Side-chain requirements of a minibinder interface on L-threonylcarbamoyladenylate synthase

The surface covered by the binder, on L-threonylcarbamoyladenylate synthase from Mycoplasmatota, consists mainly of a long loop, the short helix that follows it and the loop beyond, with the end of another helix at one edge. It presents both nonpolar side chains and exposed backbone groups, and the 89-residue minibinder meets them chiefly with its β-strands. All structures here are computed, and every effect on binding is a judgement of a predicted interface rather than a measurement.

The target sequence is: MSNKYNKLFISTTDTILGIGGSVEEEVEKLIYEIKGRDRNKKLIILVSSIKQARSFKQWNQEAEKLAKKYWPGATTLVVNNQGFRMPNQKELLKFLEKNGPVYMSSCNLSNAPVCKSIENAKIIFPEITNIYNFGQMSQNPSTIIRVEDGEILRK

The starting binder sequence is: MARFELVQKGSVPVDVERVRREFLEVARRLRRRLEREGYNKPGDQVRERGRVAGLNVALIAERQPNSWAFWVIFRRDGDAKMFKLTLED

Modelled complex:
Amino acid sequence: MSNKYNKLFISTTDTILGIGGSVEEEVEKLIYEIKGRDRNKKLIILVSSIKQARSFKQWNQEAEKLAKKYWPGATTLVVNNQGFRMPNQKELLKFLEKNGPVYMSSCNLSNAPVCKSIENAKIIFPEITNIYNFGQMSQNPSTIIRVEDGEILRK
Amino acid sequence: MARFELVQKGSVPVDVERVRREFLEVARRLRRRLEREGYNKPGDQVRERGRVAGLNVALIAERQPNSWAFWVIFRRDGDAKMFKLTLED
């Protein structure tokens, strides 16, 4: 039997280690499943550019204004209940440009701390065999801003 | 003091009282070893494989400002049952 988690990958980012996959319903379902994550907690979408973000129906002009101010960088913009981020990491941006946007979530089981290294992630998530190293991480999660009212949800 | 809690339910069947007892012993041994090895700064983490209640598990240990936190993970085919144990200084 093929491993259904072949649709997922573990990778470094500019911030923290993540679990991701293409923006597809089955990928989203697998991420929630493998993490034991509350389905009410939306996954973020990483994009290679503001242009790539524009392809999503949730995106709007207010998000555009904030993205021009903060991106690329460690700021997630939540607009119409969907988080987006353009990471500040050259190799990850190249990956996103080539392969399209991805769902991304922190590399941890729900209610456990984030894995700080690929090696530790392999211990926790042996089912995920696609591994990418795009470079060094700050080990600090992104700031989260809700676009509709400018509220900082996480600093 | 020790605080033990289920933090991810999962479907892997386990003997909870056996897990409580054995995980506490594992956590105490891990803390002693990790402190000897110099893991004493808040945020220090170690992850390793082990055995608890007759099953293969993944273990996480994390140094916190005034405690150690431990997680034991019983994993089967993407499903996880996980307990957390906190040992206060």

In the starting model, binder Gln45, Ile60, Trp71, Ile73, Ala80 and Met82 cover a nonpolar patch formed by target Leu109, Ala112, Pro113 and Ile124. Binder Val7, Gln8, Arg47, Trp71, Arg75 and Gly78 supply hydrogen bonds, many of them to the target backbone. Each step mutates the working design, meaning the best design so far, and is compared with it.

The binder is first changed by p.Arg49Tyr, p.Ile60Leu and p.Asp77Glu, and what follows for predicted binding is severe impairment. Tyr49 rests on target Ile123 as the arginine did, and Glu77 remains peripheral. Leu60, branched differently from isoleucine, keeps target Pro113 but loses Ile124. Binder Glu62 gains contact with that proline, while Gln45, Arg47 and Arg75 each lose an interaction. Poorer central packing is a plausible cause, although the three mutations cannot be separated.

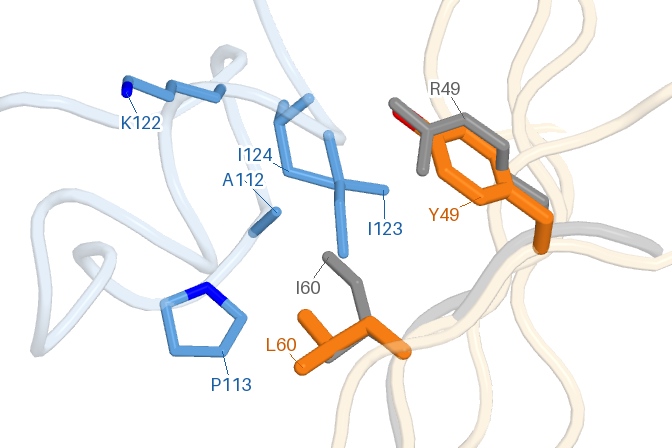
Binder p.Ile60Leu and p.Arg49Tyr near target Pro113, Ile123 and Ile124, with old side chains in gray, new ones in orange and target residues in blue. Dashes in these pictures mark polar contacts in a single prediction; the text goes by what most predictions agree on, which may be fewer bonds.

The variant carrying p.Gly43Ala, p.Arg49Glu and p.Gly78Ile, modelled with the target, appears to be a much weaker binder. It cannot be placed reliably, so its contacts are unknown. Previously, Gly43 grazed target Lys116, Arg49 lay against Ile123, and the Gly78 backbone bonded to Glu127. Replacing a loop glycine with a β-branched residue could distort that backbone, but the charge reversal or the other glycine substitution may equally be responsible.

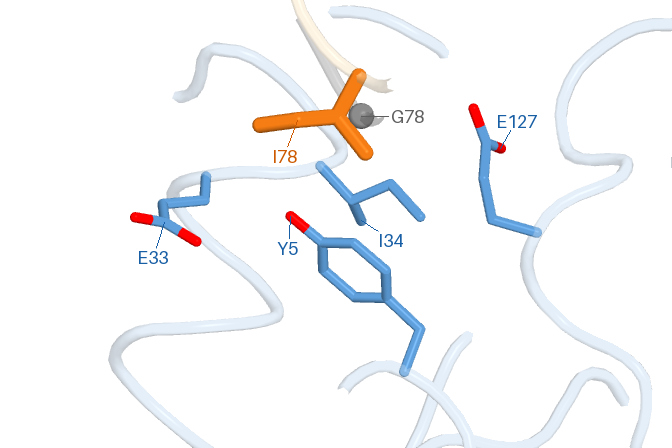
Binder p.Gly78Ile with target Tyr5, Glu33, Ile34 and Glu127.

For p.Gln45Ile, in the second strand, the computed effect on binding is strongly unfavorable. The glutamine lay on target Pro113, whereas the isoleucine meets Asn120, Ile123 and Ile124 in a shifted pose. Binder Arg47 gives up its bond to the Pro113 backbone and moves to target Pro126 and Glu127, forming a salt bridge with the latter. Binder Gln8 now leans on target Gly36 and loses both its backbone hydrogen bonds. The new contacts apparently do not repay those lost in the shift.

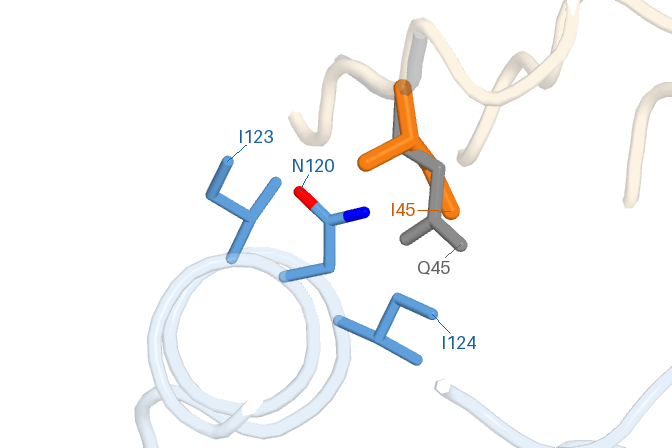
Binder p.Gln45Ile with target Asn120, Ile123 and Ile124, the old binder superimposed on the new pose.

One would expect the p.Met82Ala variant to bind the target more weakly than the working design. Methionine extends from the fifth strand to target Leu109 and Ala112, while alanine makes no consistent contact. The bond from binder Gln8 to the target Ser110 backbone also disappears, suggesting that the long side chain both buries nonpolar surface and steadies a neighbor.

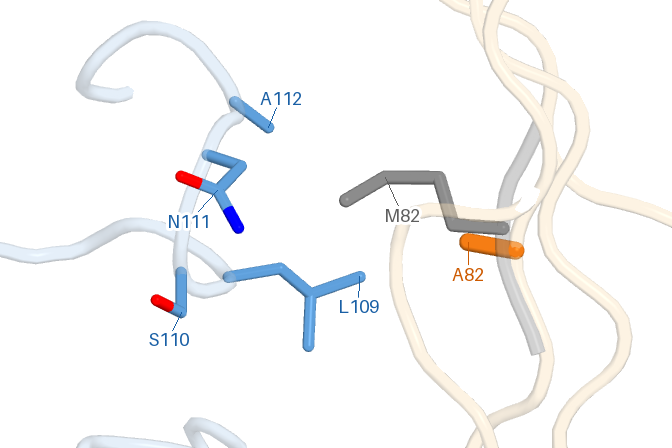
Binder p.Met82Ala beside the target loop from Leu109 to Ala112.

The next change is p.Arg47Gln, and the predicted consequence is enhanced binding. Arginine in this second-strand position bonded to the backbone of target Pro113 and Val114 and lay against Cys115, Asn120 and Ile124. Glutamine retains the last two contacts and hydrogen-bonds to Asn120, while binder Glu62 comes to rest on Pro113. A neutral side chain may be easier to bury on this partly nonpolar surface than a charged one. Gln47 enters the working design.

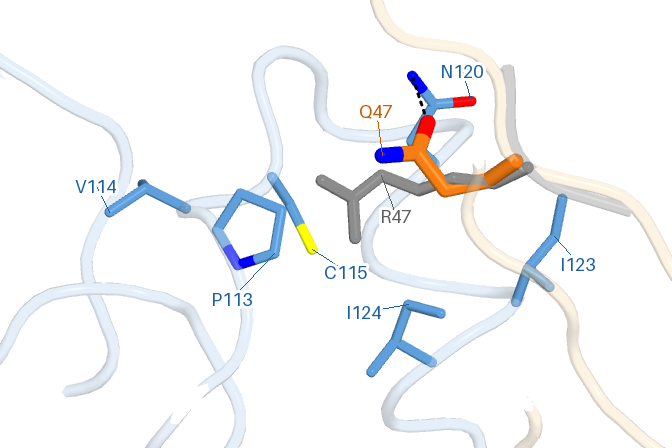
Binder p.Arg47Gln with target Pro113, Val114, Cys115, Asn120 and Ile124.

Modelled in the complex, the variant combining p.Gln8Leu, p.Glu48Tyr and p.Met82Tyr seems a far weaker binder. Leucine cannot reproduce the bonds from Gln8 to the backbone of target Lys35 and Ser110, and only brushes Gly36. Tyr48, like the glutamate, scarcely reaches target Ile123. Tyr82 keeps Leu109 and bonds to the Ser110 backbone but leaves Ala112. Binder Val7 and Gln47 also lose their hydrogen bonds, and Ile73 loses target Ile124. This erosion of polar contacts may explain the result, without identifying one responsible mutation.

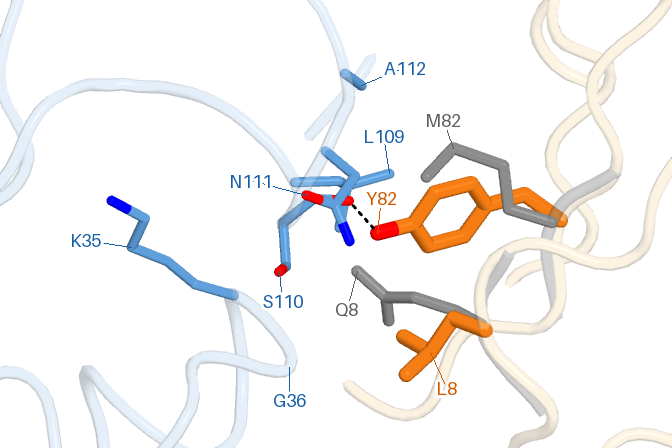
Binder p.Met82Tyr and p.Gln8Leu with target Lys35, Gly36, Leu109 and Ser110.

Together, p.Lys41Glu, p.Gln47Phe and p.Asp77Asn have a favorable computed effect on binding. Phe47 gives up the hydrogen bond to target Asn120 but packs against Cys115, Asn120 and Ile124, a surface chemically suited to an aromatic ring. Loop residue 41 has no stable target contact in either form, and loop residue 77 stays marginal. Binder Gln45 loses target Pro113, and Ile73 loses Ile124. The ring is the most direct explanation for the gain, though it is not tested alone, and all three mutations are carried forward.

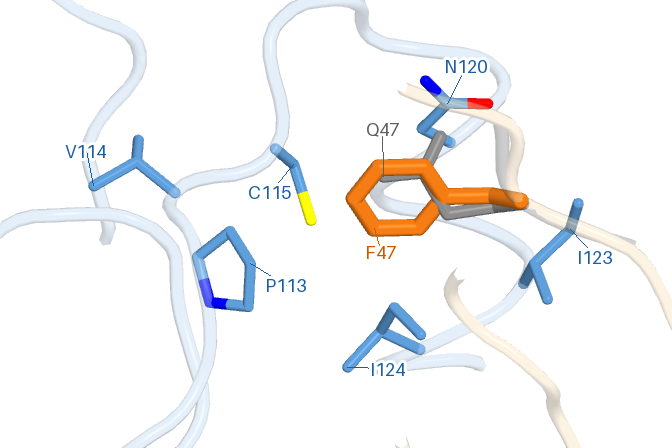
Binder p.Gln47Phe with target Cys115, Asn120 and Ile124.

The p.Asn40Arg variant would be expected to bind about as tightly as the working design. Neither side chain in this binder loop engages the target consistently, which fits the lack of effect. Elsewhere, binder Arg75 gains contact with target Phe125 and Glu62 loses Pro113. Asn40 is retained.

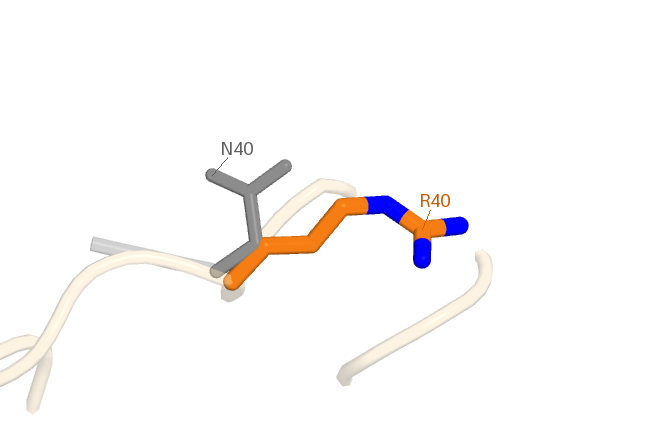
Binder p.Asn40Arg, with no target residue near enough to be drawn.

When the binder is changed by p.Arg75Tyr, predicted binding is impaired. From the fourth strand, arginine bonds to the target Ile124 backbone, lies along Pro126 and Glu127, and forms a salt bridge with the glutamate. Tyrosine preserves only the Pro126 contact. This site probably needs the positive charge and flexible hydrogen-bond donors that the ring lacks.

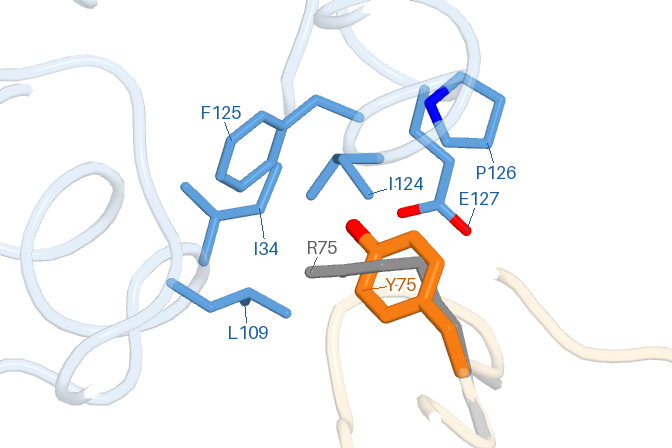
Binder p.Arg75Tyr with target Ile124, Pro126 and Glu127.

The variant with p.Met82Tyr alone is, as modelled, seemingly no different as a binder. Methionine here touches target Leu109, Asn111 and Ala112; tyrosine keeps Leu109 and adds a bond to the Ser110 backbone. Binder Val7 loses its bond to target Asn111, and Gln8 exchanges the Lys35 and Ser110 backbone for that of Gly36. The new bonds may offset the losses, and Met82 stays. Although the background has changed, this suggests that the earlier decline involving Tyr82 depended on p.Gln8Leu or p.Glu48Tyr.

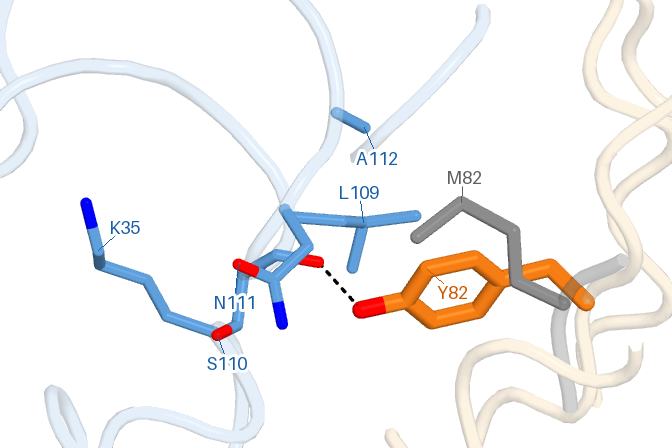
Binder p.Met82Tyr with target Lys35, Leu109, Ser110, Asn111 and Ala112.

For p.Asn77Met, the calculated effect on binding is essentially null. Both residues merely skirt target Tyr5 and Glu127, so the added hydrophobicity presumably has little to act on. The working design keeps Asn77.

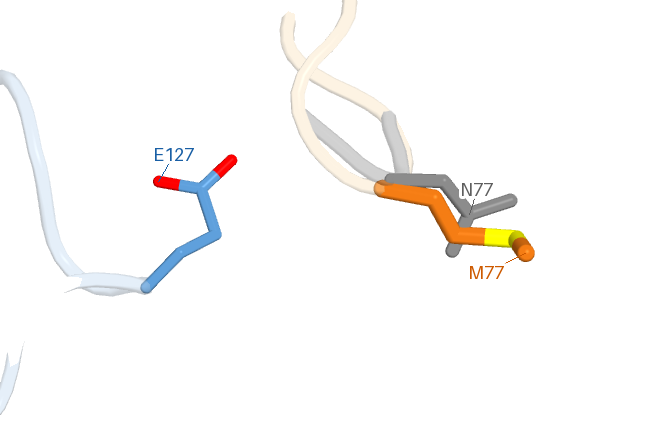
Binder p.Asn77Met near target Glu127.

With p.Met82Phe, one would expect a looser hold on the target. Phenylalanine keeps target Leu109 but loses Asn111 and Ala112, and the hydrogen bonds from binder Val7 and Gln8 disappear as they did with tyrosine. This time no replacement bonds form, which supports the inference that the tyrosine hydroxyl compensated for the disturbance caused by a ring.

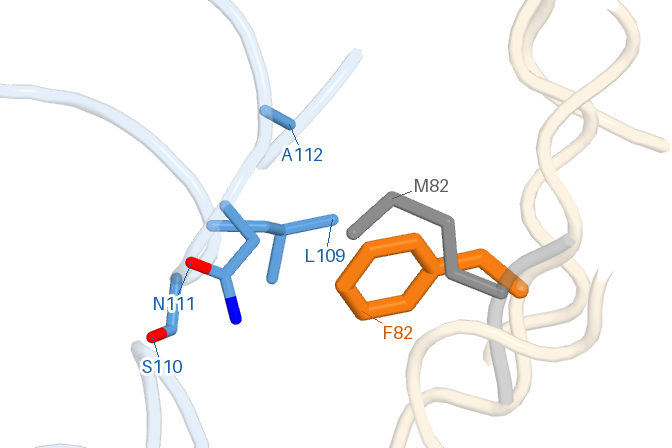
Binder p.Met82Phe against target Leu109, Ser110, Asn111 and Ala112.

The binder is then altered by p.Met82Ile, and impaired binding follows in the prediction. Of the methionine's three target partners, isoleucine reaches only Leu109. Binder Gln8 loses both backbone bonds, and Glu62 leaves target Pro113. Hydrophobicity alone thus seems insufficient; the reach and flexibility of an unbranched chain probably matter.

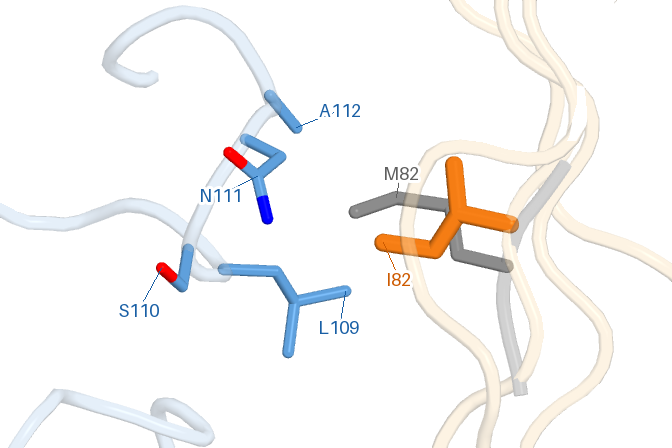
Binder p.Met82Ile alongside target Leu109, Ser110, Asn111 and Ala112.

The p.Gln45Ile variant of the current working design, modelled with the target, appears to be a stronger binder. Gln45 by now touches only target Lys116, and isoleucine keeps that contact while recovering Pro113, whose ring suits a nonpolar partner. Binder Gly43 loses a backbone bond to Lys116, and Glu62 loses Pro113. The same mutation earlier shifted the pose and sharply weakened predicted binding. Phe47 may now hold the strand in place, although positions 41 and 77 also differ. Ile45 is adopted.

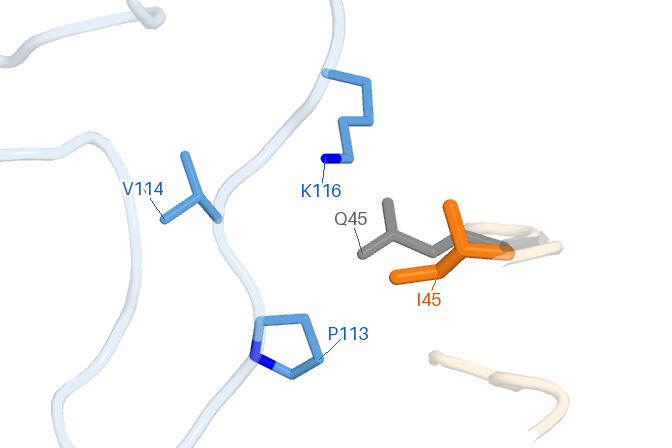
Binder p.Gln45Ile with target Pro113, Val114 and Lys116.

The joint effect of p.Glu48Gln, p.Ala58Leu and p.Glu62Lys on binding is computed to be strongly unfavorable. Residue 48 loses its slight contact with target Ile123, and residue 62 remains at the fringe of Pro113 with its charge reversed. Leu58, in the third strand, packs against target Ile123 and Ile124, which alanine hardly reached. Binder Arg75 also gains packing on Ile124, but Ile60 loses it. Crowding or altered charge could be at fault; the contacts do not account for so large a decline.

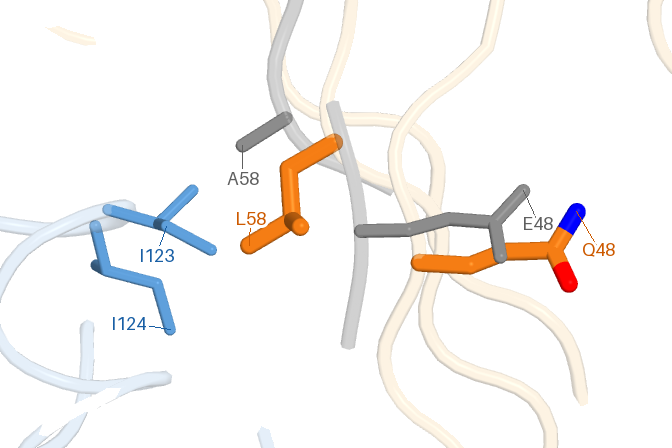
Binder p.Ala58Leu and p.Glu48Gln near target Ile123 and Ile124.

One would expect the variant with p.Phe47Tyr, p.Ile60Val and p.Met82Gly to bind far more weakly than the working design. Tyr47 preserves the phenylalanine's contacts. The shorter Val60, however, hardly reaches target Pro113 and Ile124, Gly82 abandons Leu109 and Ala112, and binder Ile45 loses Lys116. The two truncations are the likelier cause, in keeping with the result for alanine at position 82.

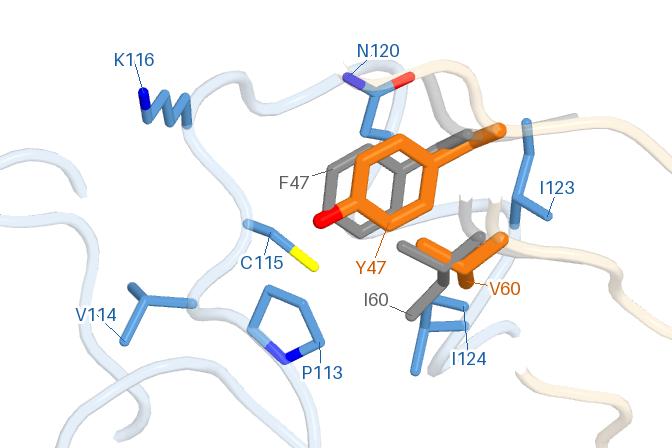
Binder p.Phe47Tyr and p.Ile60Val with target Pro113, Cys115, Asn120 and Ile124.

The best design overall carries p.Lys41Glu, p.Gln45Ile, p.Arg47Phe and p.Asp77Asn. It is predicted to bind far better than the starting design, and its interface is modelled with confidence.

Its sequence is: MARFELVQKGSVPVDVERVRREFLEVARRLRRRLEREGYNEPGDIVFERGRVAGLNVALIAERQPNSWAFWVIFRRNGDAKMFKLTLED

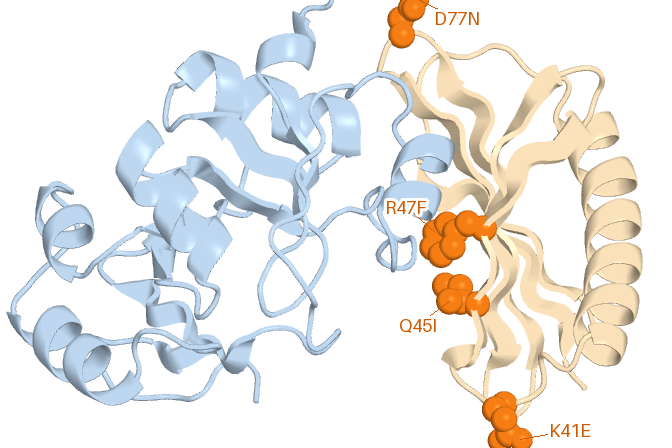
The final complex, with the target in pale blue, the binder in pale orange and side chains that differ from the start as orange spheres.

For this target, the predictions favor close nonpolar packing bordered by hydrogen bonds. Binder position 47 does well with a neutral residue against target Cys115, Asn120 and Ile124, phenylalanine in the best design, and isoleucine at 45 suits Pro113 once the accompanying mutations are present. Position 82 favors methionine over target Leu109 and Ala112, with tyrosine tolerated, and position 75 favors arginine facing Glu127. Binder Gln8 and Ile60 appear worth keeping, though they were replaced only in combinations, while Val7, Trp71, Ile73 and Ala80 contribute contacts but are untested. The models argue against small, β-branched or phenylalanine side chains at 82, against losing the salt bridge at 75, and, more tentatively, against crowding position 58 or replacing Gly78. The substitutions tried alone at peripheral positions 40 and 77 offer no predicted gain.